The binder covers a largely helical surface of the ribonuclease VapC from Actinomycetes, where nonpolar side chains lie between loops and helix ends that carry acidic and polar groups. It is a minibinder of 80 residues.

Target sequence: MIVVDTGPLVALADADDAHHTACARWYDSVHPRNLVIPAPVIAEACHLIGTRCGAQVEAAFLDALAAGQLGTVTGVMPDDIERMAHLVRQYASLPLGGTDACVVAIAERWQAKQVATVDRRHFSVVRPNHVPAFELLPYDL

Starting binder sequence: MSELEKLLESSDDEIFKEAIEELIEMIESEEITTYDEAEEFIKEFVKEHSDSLSAEEEKNIENLLFYILLVFRRRRLRRQ

Co-folded model of the target and the binder:
Amino acid sequence: MIVVDTGPLVALADADDAHHTACARWYDSVHPRNLVIPAPVIAEACHLIGTRCGAQVEAAFLDALAAGQLGTVTGVMPDDIERMAHLVRQYASLPLGGTDACVVAIAERWQAKQVATVDRRHFSVVRPNHVPAFELLPYDL
Amino acid sequence: MSELEKLLESSDDEIFKEAIEELIEMIESEEITTYDEAEEFIKEFVKEHSDSLSAEEEKNIENLLFYILLVFRRRRLRRQ
Repeated sequence: MIVVDTGPLVALADADDAHHTACARWYDSVHPRNLVIPAPVIAEACHLIGTRCGAQVEAAFLDALAAGQLGTVTGVMPDDIERMAHLVRQYASLPLGGTDACVVAIAERWQAKQVATVDRRHFSVVRPNHVPAFELLPYDL
Repeated sequence: MSELEKLLESSDDEIFKEAIEELIEMIESEEITTYDEAEEFIKEFVKEHSDSLSAEEEKNIENLLFYILLVFRRRRLRRQ
């Protein structure tokens, strides 16, 4: 299981994104059944895609999510929110934002060893509860 | 394909519509079968029309790559 952060989703949709080609090739190499998308990531991705690419591309992104083409959407449980608060406090100097903390909490609950992100600095520093460190995808940014 | 067809029907931009029409035709005829082939087509199309395209119009055409990615991924998943 791979938990998907905002960056790769925006990169897929926006051809001008610096990581577009790498994320498109990575997406082609995985099966959507192995991808988990936290609900807060969707809100953040929609904002950036809509702002950068317009409503038509944002709508296409949502259609793909609804069809399961980008992975399984998962909600946030109360225990995840409690964990997110601890992570934000623990990594305040980074800082670790609430959406990134959600990715970590979801990865812990799903026992996911892998995170898809274009922000390797934040996720390379974070030490989750279930593994010593995340394996970050795509490998070659 | 229906996402590209919907986009074609909702657009008033003639060069953008031409790009979509050519993409649909080339995908249906299997002249384009991979994302990399679609990317090459898009690059050539933009280059051929460069005198007629604004930066915004180029971005809109380049963002068709997202629709193409979804089309080819859906086809591969259905064949499994």

All structures and binding outcomes described here are computational predictions, not experimental measurements.

At the start, the binder's fourth helix makes most of the contacts. Its Phe66, Leu69 and Leu70 rest on target residues including Leu12, Tyr27, Phe61 and Ala64, while its Lys59 and Arg76 reach target aspartates on either side. Each variant is made from, and compared with, the working design, meaning the best one so far.

Ser10Gln, in the binder's first helix, leaves the ranking about the same. Serine only grazes target Gln56, whereas the longer glutamine forms a hydrogen bond with it. A bond at the rim must compete with water, which may explain the lack of gain. The starting sequence remains the working design.

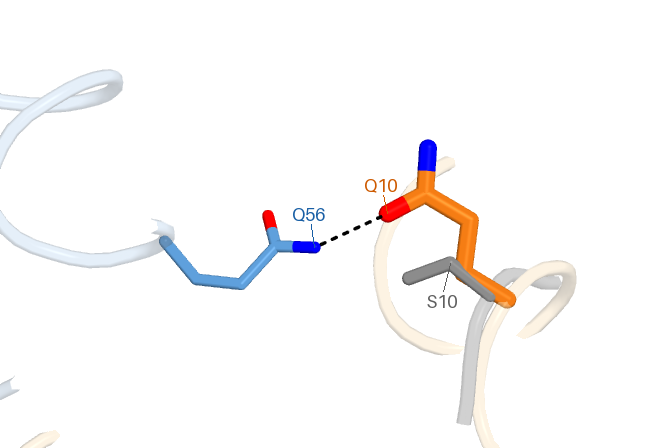
Ser10Gln beside target Gln56, with the old side chain in gray, the new one in orange and target residues in blue. These views use one predicted model apiece and draw its polar contacts as dashes; the text counts only contacts that most of the models share.

Leu69Phe, in the fourth helix, is expected to give a stronger binder. Leucine packs against target Leu12 and Tyr27, and phenylalanine keeps both contacts while reaching Asp28. The broad ring probably covers this partly aromatic patch more fully. This variant becomes the working design.

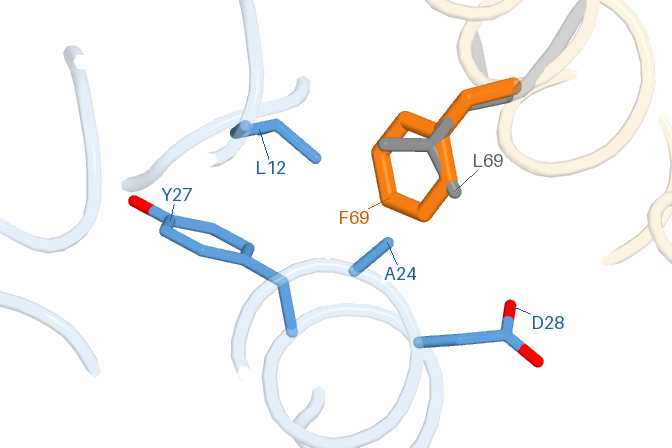
Leu69Phe with target Leu12, Ala24, Tyr27 and Asp28.

Arg74Glu, farther along that helix, makes no appreciable difference in silico. Although Arg74 hydrogen-bonds to target Gln69 in the starting model, here both it and glutamate merely brush that residue. Binder Glu3 also comes near the like-charged target Asp63. The charge at position 74 seems to matter little, and arginine stays.

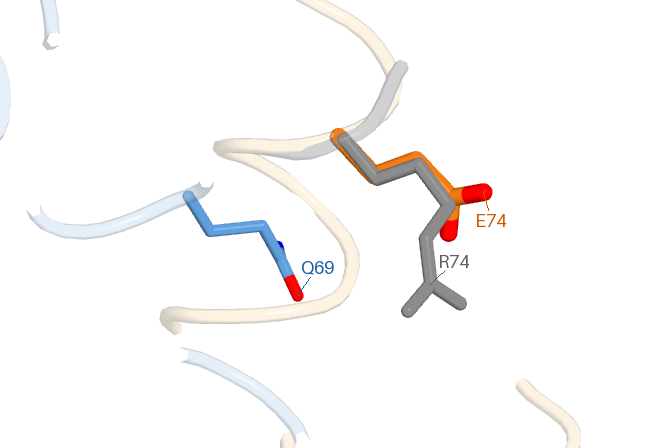
Arg74Glu near target Gln69.

Arg74Leu ranks worse and is set aside. Leucine has the same marginal contact with target Gln69, and binder Glu3 again approaches target Asp63, so the contacts do not explain the difference from glutamate. Perhaps a side chain with so little to pack against is better left polar.

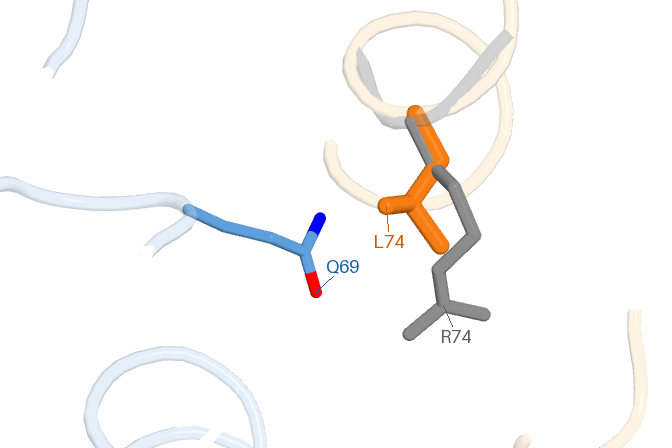
Arg74Leu near target Gln69.

With Arg76Lys, toward the end of the fourth helix, predicted affinity rises. Arginine forms a salt bridge with target Asp28; lysine preserves it and also hydrogen-bonds to that residue's backbone. The compact amino group may suit the two acceptors better, although arginine makes both contacts in the starting model. Lys76 is carried forward.

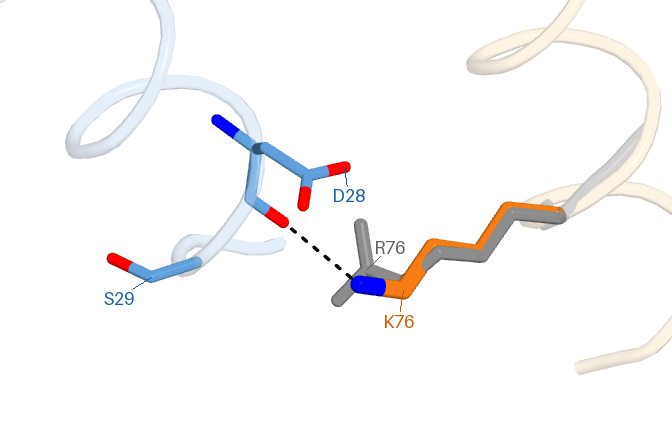
Arg76Lys with target Asp28 and Ser29.

Phe66Trp, at the center of the interface, performs about as well in silico as the working design. Phenylalanine nestles among target Leu12, Ala13, Val57, Ala60 and Phe61. Tryptophan gives up Ala60 but hydrogen-bonds to the Val57 backbone. Meanwhile binder Asn63 moves from the backbone of target Ala15 to that of Cys53, and binder Leu7 and Tyr35 lose packing against target Gln56 and Ala24, respectively. Gains and losses appear to cancel, and Phe66 is retained.

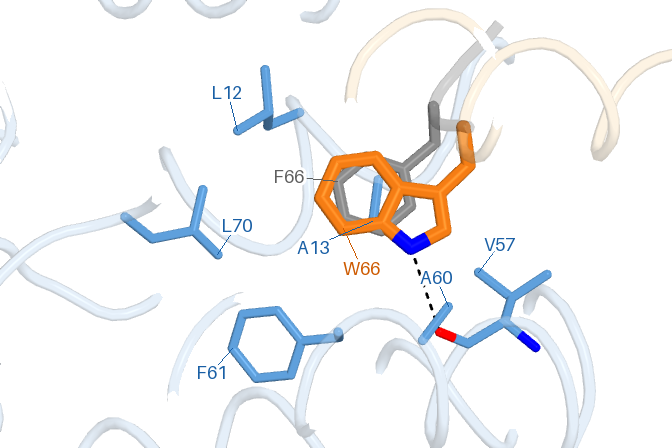
Phe66Trp among target Leu12, Ala13, Val57, Ala60, Phe61 and Leu70.

Arg74Leu, now tried alongside Lys76, is again expected to hurt. Neither side chain does more than skim target Gln69. The contacts still offer no explanation, but the repeat supports a dislike of leucine here, and it is not adopted.

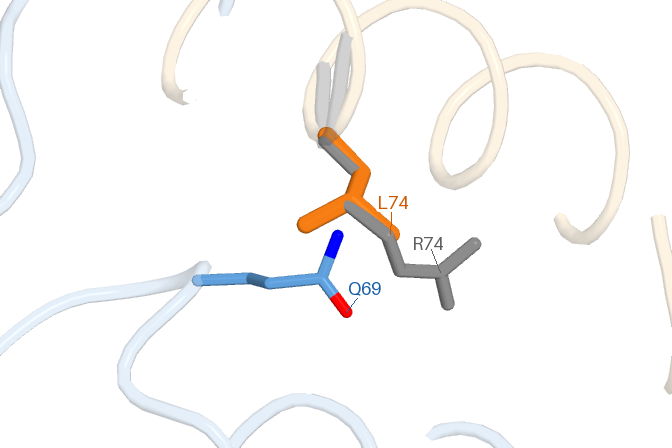
Arg74Leu beside target Gln69.

Asn63Leu, in the fourth helix, is expected to be a much weaker binder. Asparagine hydrogen-bonds to the backbone of target Ala15, which the leucine side chain cannot do; it packs against Gln56 and Val57 instead. The binder shifts, its Lys59 losing salt bridges to target Asp14 and Asp16, its Glu62 approaching the like-charged Asp14, and its Leu7 leaving Gln56. Asparagine stays, and probably helps hold this end of the helix in register.

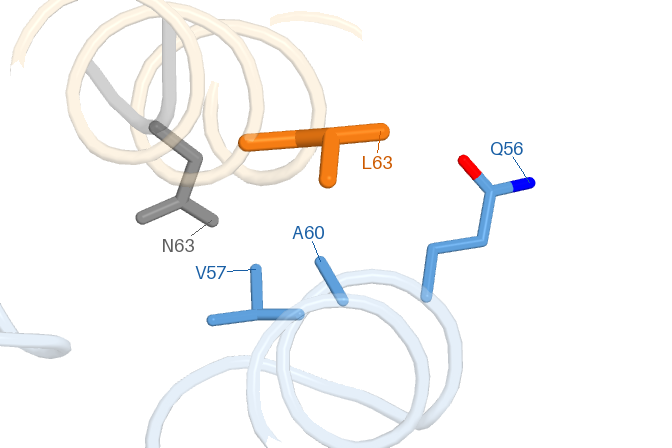
Asn63Leu with target Gln56, Val57 and Ala60, the old binder laid onto the new pose.

Predicted affinity falls with Leu70Gln, also in the fourth helix. Both side chains pack against target Ala64, but the hydrogen bond from the binder's backbone to target Gln69 disappears. Binder Phe66 loses contact with target Val57, and Phe69 with Ala24 and Asp28, despite a new bond from binder Glu39 to target Thr21. A polar amide seems to loosen the nonpolar cluster, so Leu70 remains.

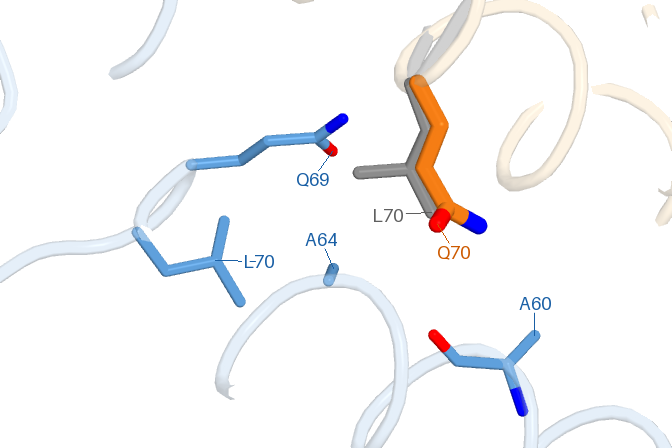
Leu70Gln with target Ala60, Ala64, Gln69 and Leu70.

Arg74Gln has no clear effect on the ranking and is not taken up. Like arginine, glutamine scarcely meets target Gln69. Positive, negative and neutral polar residues thus fare alike here, suggesting that compatibility with water matters more than any particular partner.

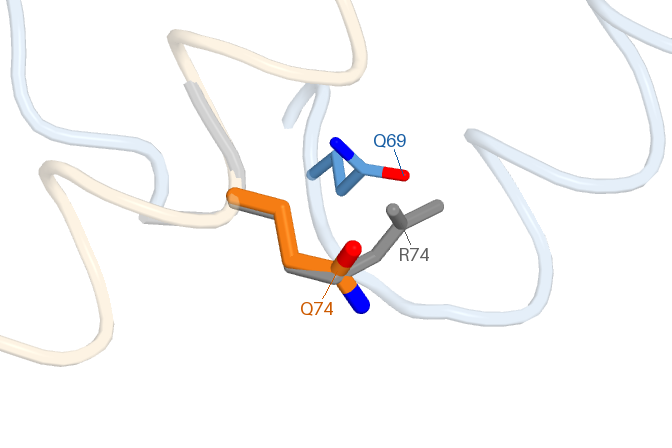
Arg74Gln near target Gln69.

Glu62Lys, in the fourth helix, outperforms the working design in silico. Glutamate places a negative charge close to target Asp16, whereas lysine forms a salt bridge with it. Turning repulsion into attraction beside this acidic loop is the likely source of the gain, and Lys62 joins the working design.

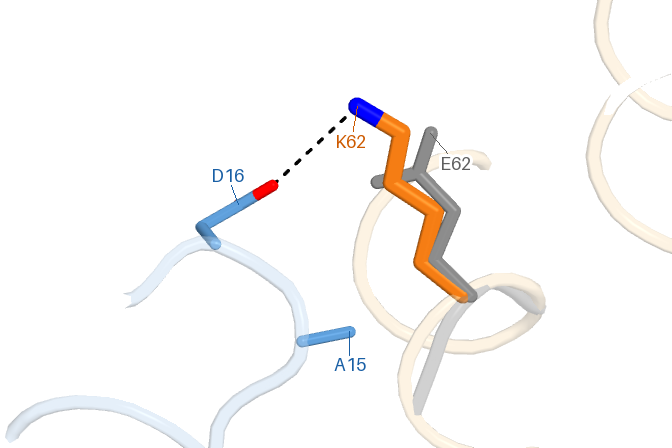
Glu62Lys with target Ala15 and Asp16.

Phe69Trp leaves predicted affinity essentially unchanged. Tryptophan keeps the ring's contacts with target Leu12, Ala24, Tyr27 and Asp28, adding packing against target Leu70 and a hydrogen bond to the Ala24 backbone. Binder Arg73, however, trades packing on target Tyr27 for Pro32. Phenylalanine may already supply most of what this patch rewards, and it is kept.

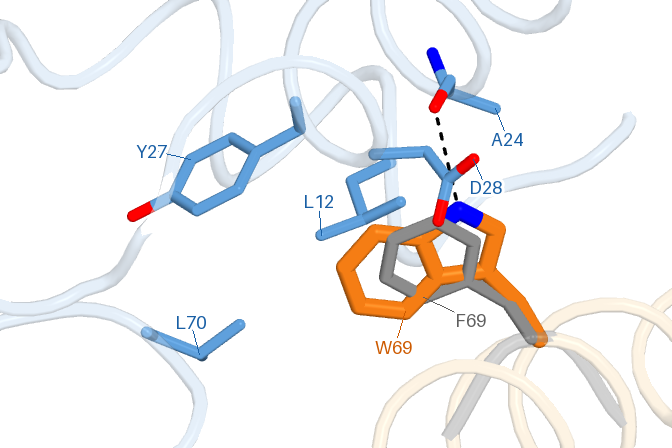
Phe69Trp with target Leu12, Ala24, Tyr27, Asp28 and Leu70.

Ser10Gln, repeated on the current working design, again ranks about level. Glutamine once more turns a glancing contact with target Gln56 into a hydrogen bond, without evident benefit, and the variant is left aside.

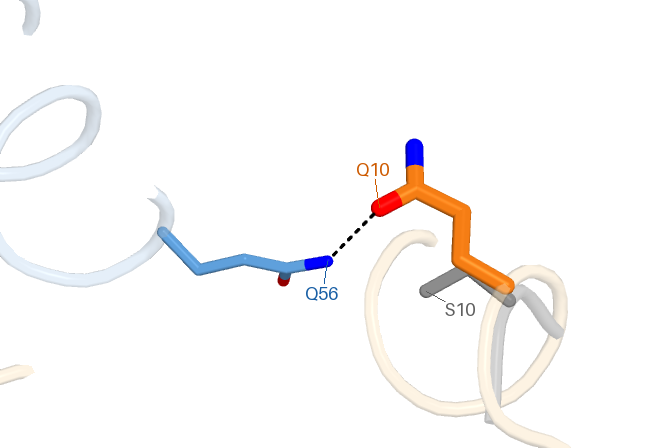
Ser10Gln beside target Gln56.

Ser2Glu, Ser10Gln, Met26Lys and Glu39Tyr, introduced together, are expected to help. Position 2 in the first helix and position 26 in the second have no steady target contact before or after, and Gln10 here only grazes target Gln56, as serine does. In the third helix, Tyr39 lightly touches target His20 as well as the Thr21 that glutamate brushes. Binder Asn63 switches its hydrogen bond from the backbone of target Ala15 to that of Cys53 and packs against Val57. These contacts do not clearly explain the gain, and no single substitution can be credited. All four are carried forward.

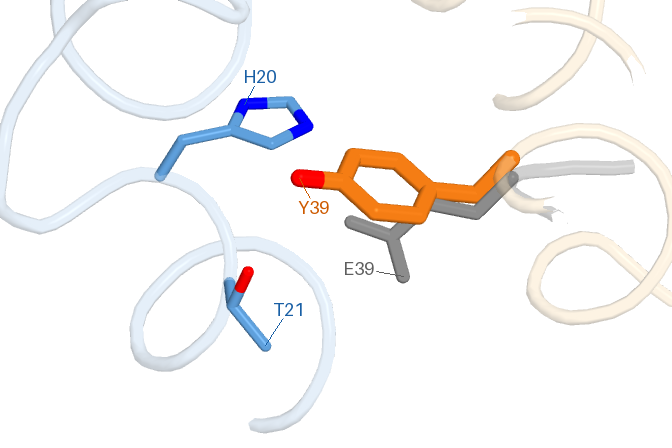
Glu39Tyr with target His20 and Thr21.

Glu14Pro, in the binder's second helix, is expected neither to help nor to hurt. Neither residue makes lasting contact with the target. Proline restricts the backbone but seems to be tolerated here, and the working design keeps glutamate.

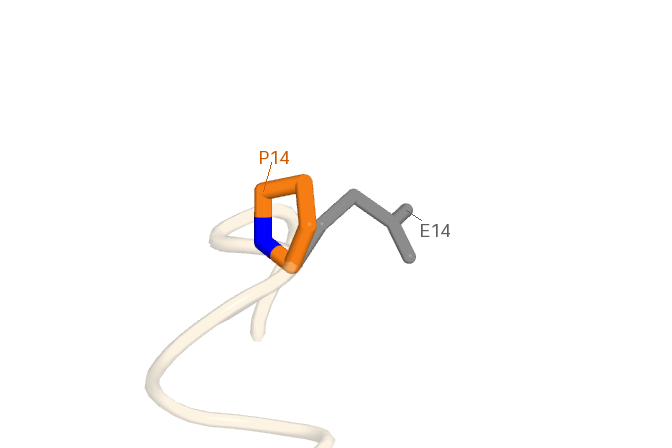
Glu14Pro, with no target residue close enough to be drawn.

Tyr67Phe, in the fourth helix, ranks about the same as the working design. Tyrosine hydrogen-bonds to the backbone of target Gln56 and packs against Ala60. Phenylalanine lacks the hydroxyl but packs against Gln56, Val57 and Ala60, which may offset the lost bond. Tyr67 is retained.

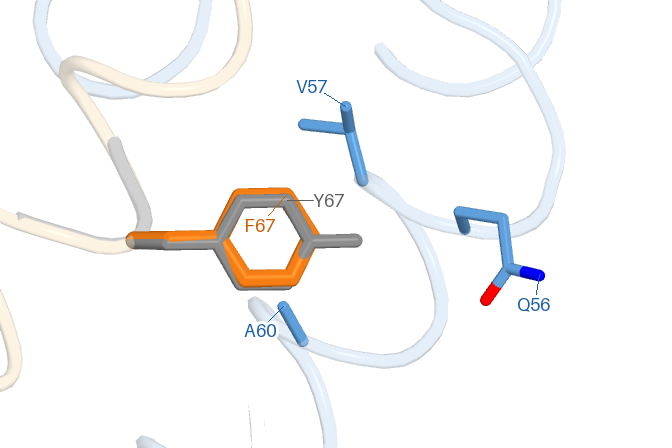
Tyr67Phe with target Gln56, Val57 and Ala60.

The best design overall carries Ser2Glu, Ser10Gln, Met26Lys, Glu39Tyr, Glu62Lys, Leu69Phe and Arg76Lys. It ranks far better than the starting binder, and its interface is predicted with confidence.

Final binder sequence: MEELEKLLEQSDDEIFKEAIEELIEKIESEEITTYDEAYEFIKEFVKEHSDSLSAEEEKNIKNLLFYIFLVFRRRKLRRQ

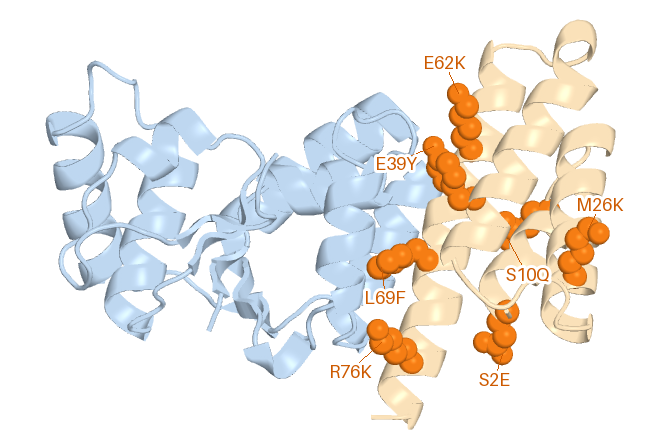
The final complex, with the target in pale blue, the binder in pale orange and side chains that differ from the start as orange spheres.

For this target, the predictions favor a helix with a nonpolar center and positive charges on both flanks. Binder positions 66 and 69 suit aromatic rings, the first over target Leu12, Ala13, Val57, Ala60 and Phe61, the second over Leu12, Ala24 and Tyr27. Phenylalanine suffices at both, with no predicted gain from tryptophan. Position 67 accepts tyrosine or phenylalanine, and position 70 favors leucine against target Ala64.

Around this center, the models favor lysine at binder position 62, joining Lys59 at the target's Asp14 and Asp16 loop, and lysine at 76 facing target Asp28. Asparagine at 63 supplies a hydrogen bond to the target backbone. Binder Tyr35, Arg73 and Leu77, never varied, add contacts with target His20, Tyr27 and Pro32, respectively. The predictions argue against an acid at 62, leucine at 63, glutamine at 70 and leucine at 74, where the polar residues tried all serve about equally well.